# Editing a nanobody against an EfeO-type cupredoxin-like protein

The target was an EfeO-type cupredoxin-like domain-containing protein from Azospirillum, possibly just one domain of it: MIQRPATLLTPSILAFTLLLAGCGAGTDLAQRPPPGYVGDVAARVSAVDWAQARPVTVQLDEFQFQPDRLAFERGTPYRLTLENRGTVAHTFTSEGFFKAIAVRRVTTAQGAVETPALVNLEIPAGQTDVVEFVPVEAGTYDLACHEPLHSSFGMTGTITVR

The starting binder was a 119-residue nanobody: QVQLVESGGGLVQAGGSLRLSCAASGSTISGSVLGWYRQAPGKQRELVAAISPEGITLYADSVKGRFTISRDNAKNTVYLQMNSLKPGDTAVYYCNLFRKINGVNYTYWGQGTQVTVSS

A model of the two together, with the target as the first chain:
Amino acid sequence: MIQRPATLLTPSILAFTLLLAGCGAGTDLAQRPPPGYVGDVAARVSAVDWAQARPVTVQLDEFQFQPDRLAFERGTPYRLTLENRGTVAHTFTSEGFFKAIAVRRVTTAQGAVETPALVNLEIPAGQTDVVEFVPVEAGTYDLACHEPLHSSFGMTGTITVR
Amino acid sequence: QVQLVESGGGLVQAGGSLRLSCAASGSTISGSVLGWYRQAPGKQRELVAAISPEGITLYADSVKGRFTISRDNAKNTVYLQMNSLKPGDTAVYYCNLFRKINGVNYTYWGQGTQVTVSS
Repeated sequence: MIQRPATLLTPSILAFTLLLAGCGAGTDLAQRPPPGYVGDVAARVSAVDWAQARPVTVQLDEFQFQPDRLAFERGTPYRLTLENRGTVAHTFTSEGFFKAIAVRRVTTAQGAVETPALVNLEIPAGQTDVVEFVPVEAGTYDLACHEPLHSSFGMTGTITVR
Repeated sequence: QVQLVESGGGLVQAGGSLRLSCAASGSTISGSVLGWYRQAPGKQRELVAAISPEGITLYADSVKGRFTISRDNAKNTVYLQMNSLKPGDTAVYYCNLFRKINGVNYTYWGQGTQVTVSS
């Protein structure tokens, strides 16, 4: 005769809230970035003097980046300010450029986020995002707003890293 | 000097229609993006509709299917046909012209026309 001990354990539901960040995956610069992204982000970020970061401002509205041609130098730290002066949300999106830079942090109205893999920057109407980064790979990269139809209305640009 | 003058606003009963016009002077509208924005009292201005130089149109969700933007380059005029009007459409409506010339962006606004939709 086999007796069953019935021990009912209350299941502890650990609600793991998955924070979906609009700026990409991960918050630790030491993490290995996804394929195609520049490596050694933590080392590259720590190797520059952020007090010497060059300020660059881009204004967004319906339907433009101003300026719509940006130029950056490899190895120089930058502080890019993205001001949405429009009446709708806009994005600052450049997949090639985002893969070519070492991002220190992104600051939004919601706070600062560190990520080795910047994917997209959505800037709500009247708000400002700040991106601190070091350009790593030389090239010319397309810039566009990925809000529906905004690029068809001419909301495009170029980013050059030299 | 570019000027934009809106007309066609007024008082209308819910379910009614209005046609707004925006006449441009000082420049042709060819090659420009044209838009209609609106601002209700105590609210932020919002995009209502836009039309590209090629005739591609974009509408706010709140007006899609009821409003139609069109352009007549020969008359240098942009229109907003507003059908099935609701009290929530009450606002000042502004015409907007945006163009890029040799890498420089130019934006112009009209003074606005009042639209009031009564119950």

The target site combined helical residues (His150, Ser152, Phe153), strand residues (Asp61, Gln64, Gln66) and loop residues (Glu62, Phe63, Asp68, Thr87, Val88, Pro148, Leu149). Phe63, Leu149 and Phe153 offered hydrophobic surface, while Asp61, Glu62 and Asp68 supplied negative charge.

Nothing was measured experimentally; all structures and binding effects are computational predictions. Numbering runs sequentially along each chain, without an antibody scheme. Each step edited the template, meaning the best design so far.

## Step 1: L58K

The binder's Leu58, in CDR2, rested against the target's Leu149 and Phe153. Adding L58K was predicted to make binding weaker. The pose changed, and lysine reached Leu149 but not Phe153. A charged tip probably suited this hydrophobic patch poorly.

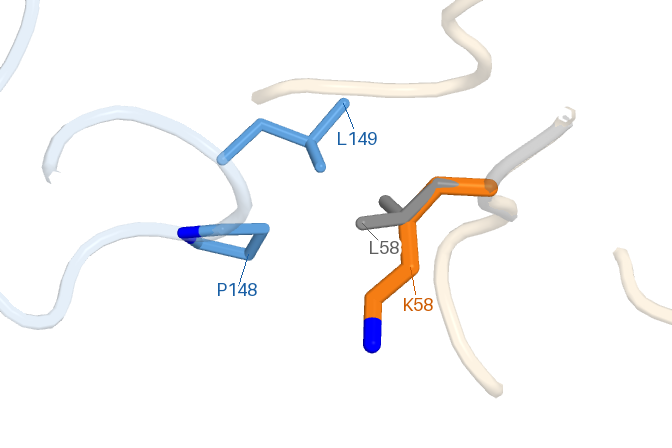
L58K near Pro148 and Leu149, with the old binder laid onto the new pose (old side chain gray, new orange, target residues blue). Throughout, dashed lines are the polar contacts of just the one model drawn; the description keeps to bonds found in a majority of the models.

## Step 2: L58I

Leu58, with the same two contacts, became its isomer isoleucine. The predicted affinity trailed the template's. No reliable pose emerged, but isoleucine branches closer to the backbone, so shape may have mattered as well as hydrophobicity.

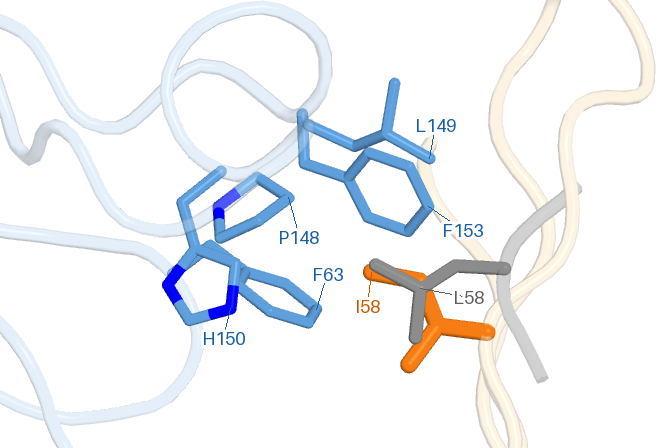
L58I with the target's Phe63, Leu149 and Phe153.

## Step 3: A50T+F98Y

The binder's Ala50 (CDR2) touched the target's Phe63 and Phe153, while Phe98 (CDR3) met Phe63 and Gln64. The model suggested that the pair greatly weakened binding. The pose was uncertain. Each edit brought a hydroxyl toward aromatic surface, a plausible cost, but neither was tested alone.

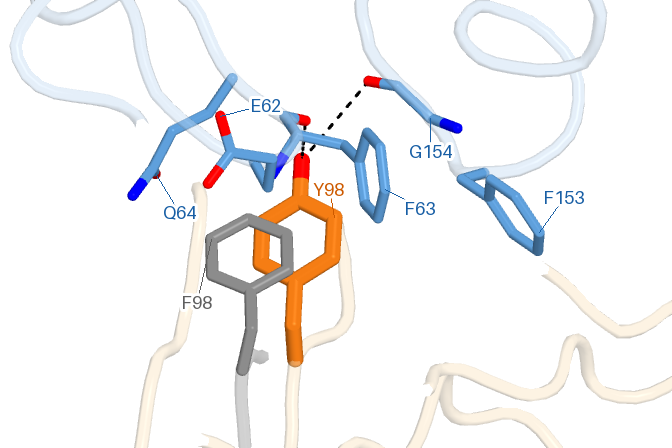
F98Y with the target's Phe63, Gln64 and Phe153.

## Step 4: S52F+F98W+N105S

The binder's Ser52 (CDR2) lay against the target's Phe153, Phe98 contacted Phe63 and Gln64, and Asn105 (CDR3) hydrogen-bonded to Gln64. Together the edits weakened predicted binding. The variant could not be placed confidently, leaving crowding by the larger rings and loss of the hydrogen bond as conjectures.

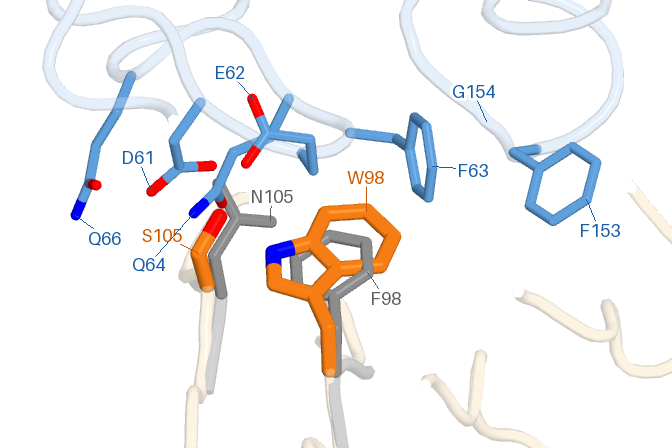
F98W and N105S near the target's Phe63 and Gln64, with the variant laid onto the earlier pose.

## Step 5: I51L+G103R

The binder's Ile51 (CDR2) only grazed the target's Phe153, as Gly103 (CDR3) did Arg69. For this variant, we would expect weaker binding than the template's. With no dependable pose, the cause stayed open, though arginine might have repelled Arg69 or restricted the loop.

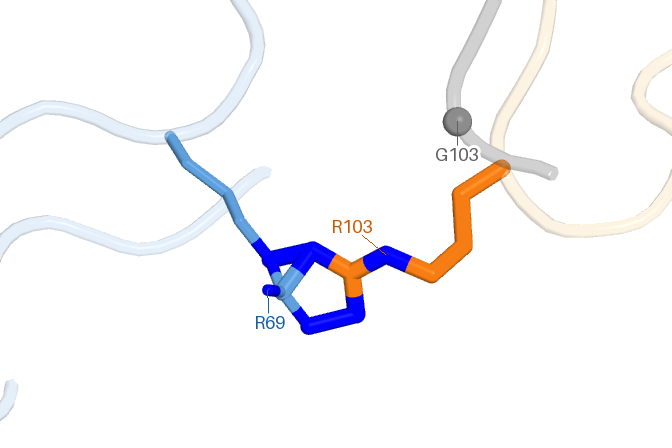
G103R with the target's Arg69.

## Step 6: S52N

The binder's Ser52 sat against the target's Phe153. Computationally, S52N bound more favorably than the template and replaced it. Asparagine kept that contact and hydrogen-bonded to the backbone of the target's Ser152. The new bond may have outweighed Leu58's loss of contact with Leu149.

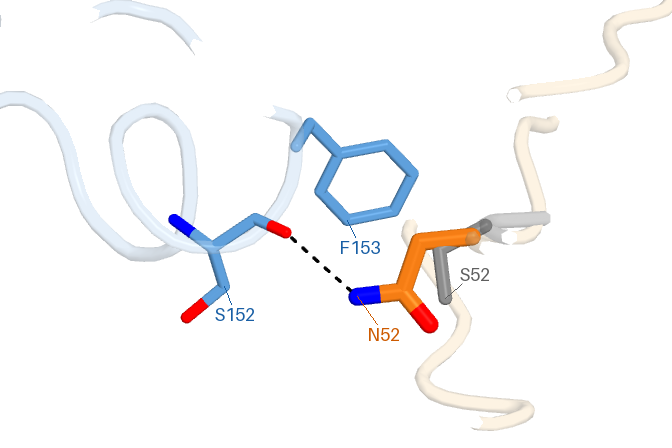
S52N with the target's Ser152 and Phe153.

## Step 7: E54A+F98R+T107N

The binder's Glu54 (CDR2) had no steady partner, Phe98 now leaned on the target's Gln64, and Thr107 (CDR3) just brushed Gln64. Adding these edits was predicted to tighten binding, and all were carried forward.

Arg98 formed a salt bridge with the target's Asp61, lay along Glu62 and hydrogen-bonded to its backbone. Leu58 regained Leu149, while Ala54 and Asn107 made no lasting contacts. A long, positive side chain is a natural match for this acidic patch, although the gain could be credited only to the group.

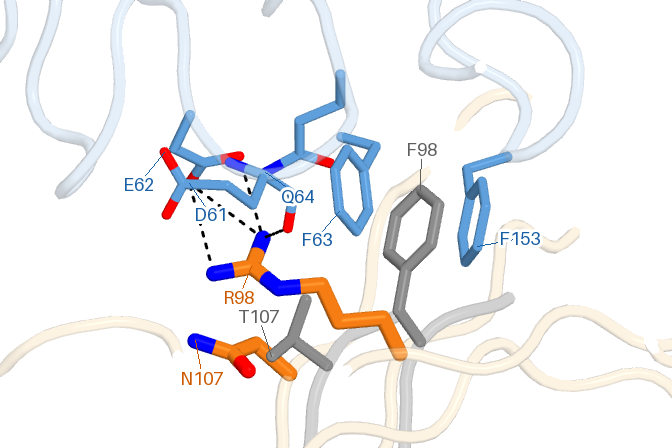
F98R and T107N near the target's Asp61, Glu62 and Gln64.

## Step 8: L58F+R98N+N105P

The binder's Leu58 contacted the target's Leu149 and Phe153, Arg98 engaged Asp61 and Glu62, and Asn105 hydrogen-bonded to Gln64. The variant's computed affinity fell far below the template's.

Phe58 kept only Phe153, Asn98 scarcely reached Gln64, and Pro105 touched Gln64 without a hydrogen bond. The binder's framework Leu47 gained Phe63, apparently too little to offset the combined losses.

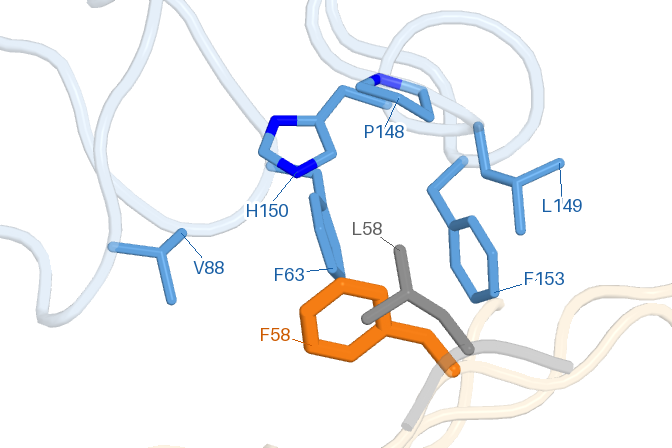
L58F with the target's Phe63, Leu149 and Phe153.

## Step 9: I56W+N105T

The binder's Ile56 (CDR2) rested on the target's Leu149, and Asn105 bonded to Gln64. The prediction was that these edits sharply weakened binding.

Trp56 kept Leu149, but Thr105 bonded to Asp68 instead of Gln64. The binder's Leu47 traded Thr87 and Val88 for Glu62 and Phe63, Val33 lost Phe63, and Asn52 gained a hydrogen bond to Ser152. Such scattered changes suggested a disturbed fit, for which either edit could have been responsible.

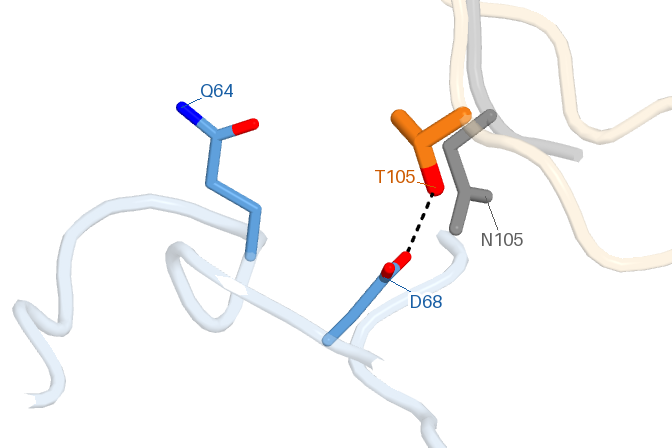
N105T near the target's Gln64 and Asp68, with the old binder laid onto the new pose.

## Step 10: V33I+R98Y

The binder's Val33 (CDR1) touched the target's Phe63 and Phe153, while Arg98 held Asp61 and Glu62. The pair greatly weakened modelled binding. Ile33 met only Phe153, and Tyr98 hydrogen-bonded to Gln64, leaving the acidic patch. Losing the salt bridge was a plausible cause, though not an isolated one.

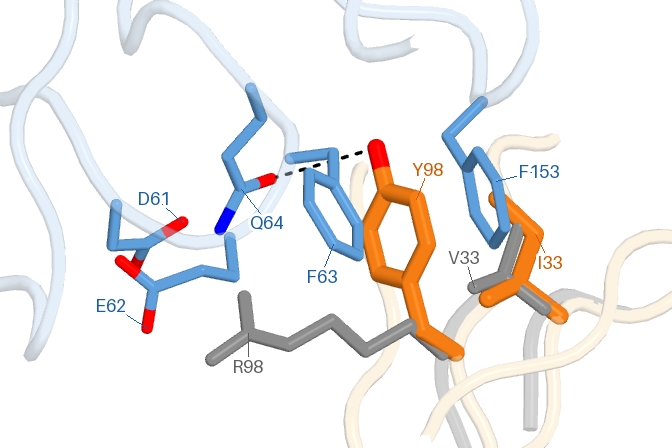
V33I and R98Y near the target's Asp61, Glu62, Phe63, Gln64 and Phe153.

## Step 11: S32A+V33I

The binder's Ser32 (CDR1) lacked a steady contact, and Val33 touched the target's Phe63 and Phe153. Here we would expect stronger binding than the template's, and both edits were kept.

Ile33 contacted both rings, Leu58 gained Phe63, and Ala32 had no regular partner. Isoleucine's extra carbon may have filled out the hydrophobic cluster, though Ala32 could have helped indirectly. In hindsight, R98Y became the likelier liability in step 10.

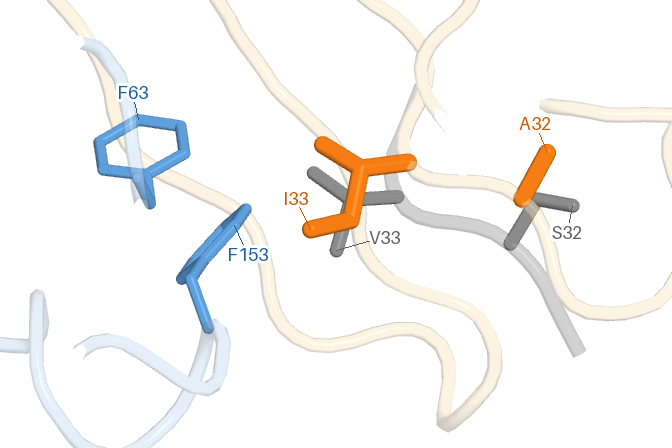
S32A and V33I near the target's Phe63 and Phe153.

## Step 12: N102D

The binder's Asn102 (CDR3) had no persistent target contact. Computationally, N102D bound comparably to the template, which was retained. Aspartate found no partner either, so its charge probably lay too far away to matter.

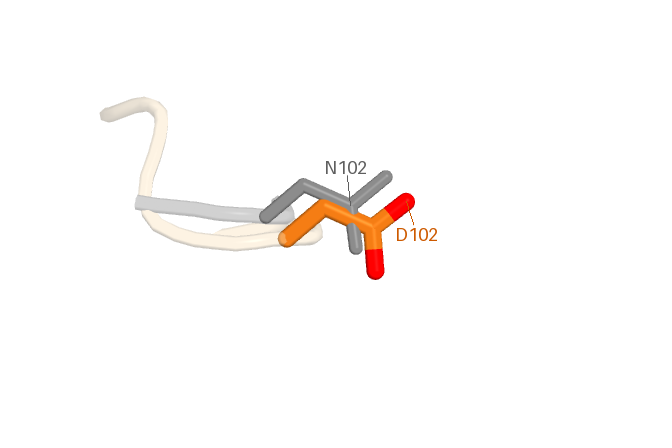
N102D, with no target residue close enough to draw.

## Step 13: L58F+R98L

The binder's Leu58 now spanned the target's Phe63, Leu149 and Phe153, and Arg98 engaged Asp61 and Glu62. Adding these edits was predicted to make binding much weaker.

Phe58 retained only Phe153, and Leu98 merely skimmed Phe63. The binder's framework Tyr37 also lost its Glu62 hydrogen bond and Thr87 contact. Both the hydrophobic and charged contacts suffered, so the blame could not be divided.

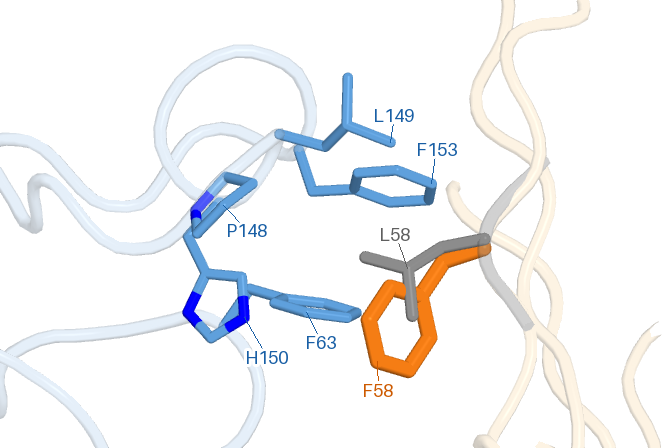
L58F beside the target's Phe63, Leu149 and Phe153.

## Step 14: I56N

The binder's Ile56 by now only brushed the target's Ser152 and Phe153. The predicted affinity with I56N lagged far behind the template's. Asparagine made the same faint contacts, while Tyr37 lost Thr87. These small changes did not explain so large a drop.

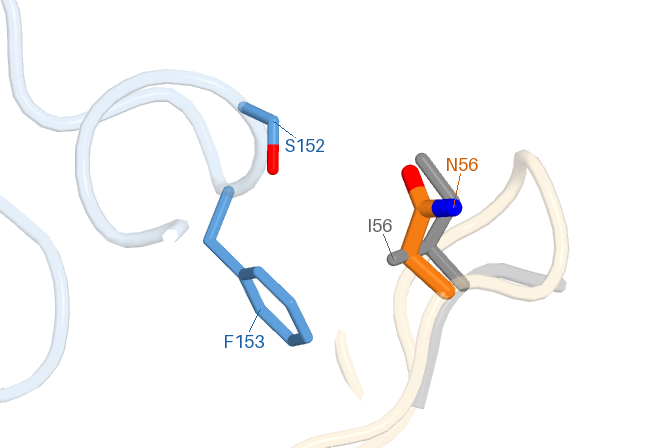
I56N with the target's Ser152 and Phe153.

## Step 15: L58F

The binder's Leu58, touching the target's Phe63, Leu149 and Phe153, became phenylalanine with no accompanying edit. The model indicated that this greatly weakened binding.

The pose shifted, and Phe58 met Glu62, Phe63 and Phe153 but not Leu149. Leu47 and Asn52 gained contacts, whereas Ile33 lost Phe63 and Tyr37 lost Glu62 and Thr87. The rigid ring probably fitted poorly where leucine had sat. L58F alone might therefore account for much of the decline in steps 8 and 13.

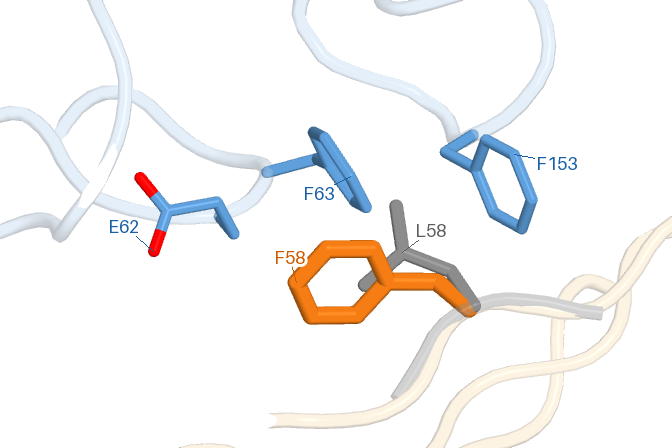
L58F near the target's Glu62, Phe63 and Phe153, with the old binder laid onto the new pose.

## Step 16: N52S

The binder's Asn52 touched the target's Phe153 and hydrogen-bonded to the backbone of Ser152. Restoring serine strengthened predicted binding, giving a new template.

Ser52 kept Phe153 but lacked the hydrogen bond, so the contacts did not explain the gain. Since the opposite edit had been favored in step 6, the preference may have depended on the edits adopted in between.

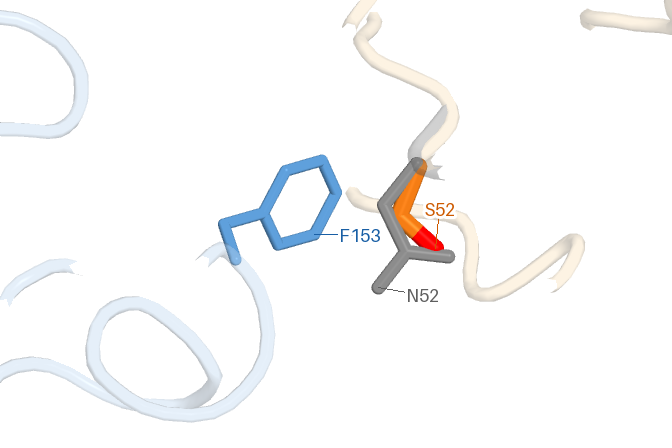
N52S near the target's Phe153, with the old binder laid onto the new pose.

## Step 17: L58F

With Ser52 restored, the binder's Leu58 still contacted the target's Phe63, Leu149 and Phe153. For this L58F variant, we would expect far weaker binding than the template's. Phenylalanine kept only Phe153, suggesting a poor fit whichever of the two residues occupied position 52.

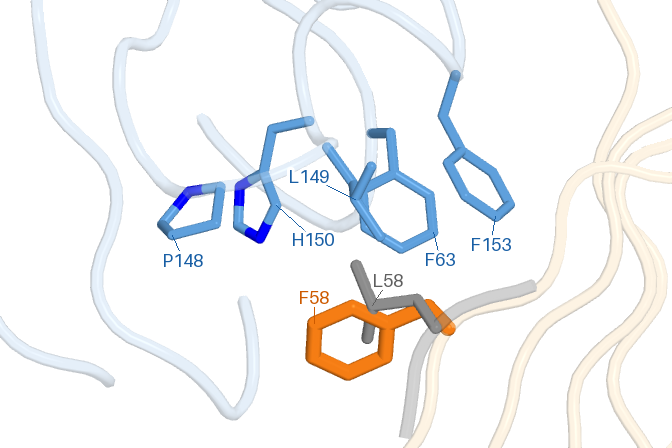
L58F among the target's Phe63, Pro148, Leu149, His150 and Phe153.

## Step 18: I33T+L58N

The binder's Ile33 and Leu58 both lay against the target's Phe63 and Phe153, with Leu58 also reaching Leu149. Computationally, the variant bound far less favorably than the template. No trustworthy pose was found, but two polar replacements would plausibly undermine this hydrophobic cluster.

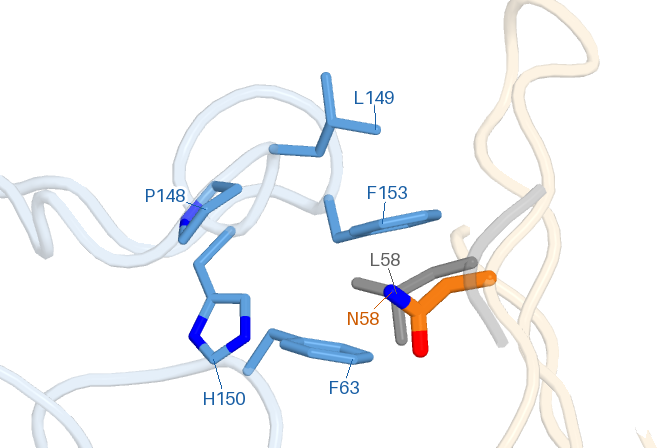
L58N with the target's Phe63, Leu149 and Phe153.

## The resulting design

The best design came from step 16 and differed from the start by S32A+V33I+E54A+F98R+T107N. It had a confidently modelled interface and was predicted to bind far better than the starting nanobody.

Its sequence was: QVQLVESGGGLVQAGGSLRLSCAASGSTISGAILGWYRQAPGKQRELVAAISPAGITLYADSVKGRFTISRDNAKNTVYLQMNSLKPGDTAVYYCNLRRKINGVNYNYWGQGTQVTVSS

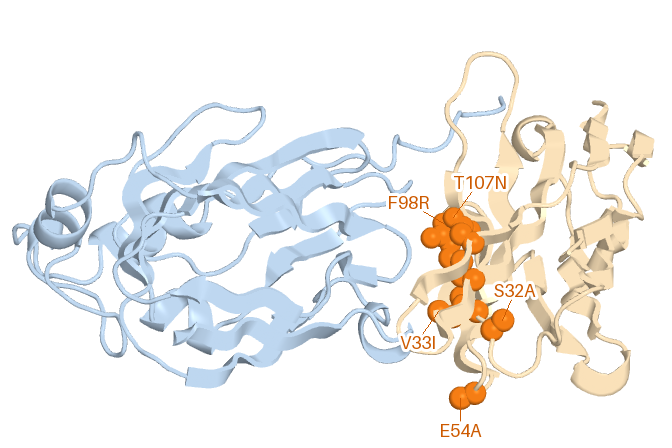
The final complex, with the target pale blue, the binder pale orange and side chains differing from the start as orange spheres.

## What this target wants from a binder

The predictions favored compact hydrophobic side chains around the target's Phe63, Leu149 and Phe153, supplied by the binder's Ile33, Ala50 and Leu58. Leucine at 58 had the clearest support, since lysine, isoleucine and phenylalanine each fared worse as single edits. Beside Phe153, Ser52 was preferred in the final background, even though asparagine offered an extra hydrogen bond.

On the polar side, the favored design paired the binder's Arg98 with the target's Asp61 and Glu62, Lys100 with Asp68, and Asn105 with Gln64. Its framework contributed too, with Tyr37 meeting Glu62 and Thr87, and Leu47 meeting Thr87 and Val88. Positions 98 and 105 were only edited in groups, and Lys100, Tyr37 and Leu47 never were, so their individual importance remained an inference.

The predictions argued against bulky rings or polar groups at position 58, against giving up the charge at 98, and against replacing Ile56 with asparagine, however slight its contacts looked.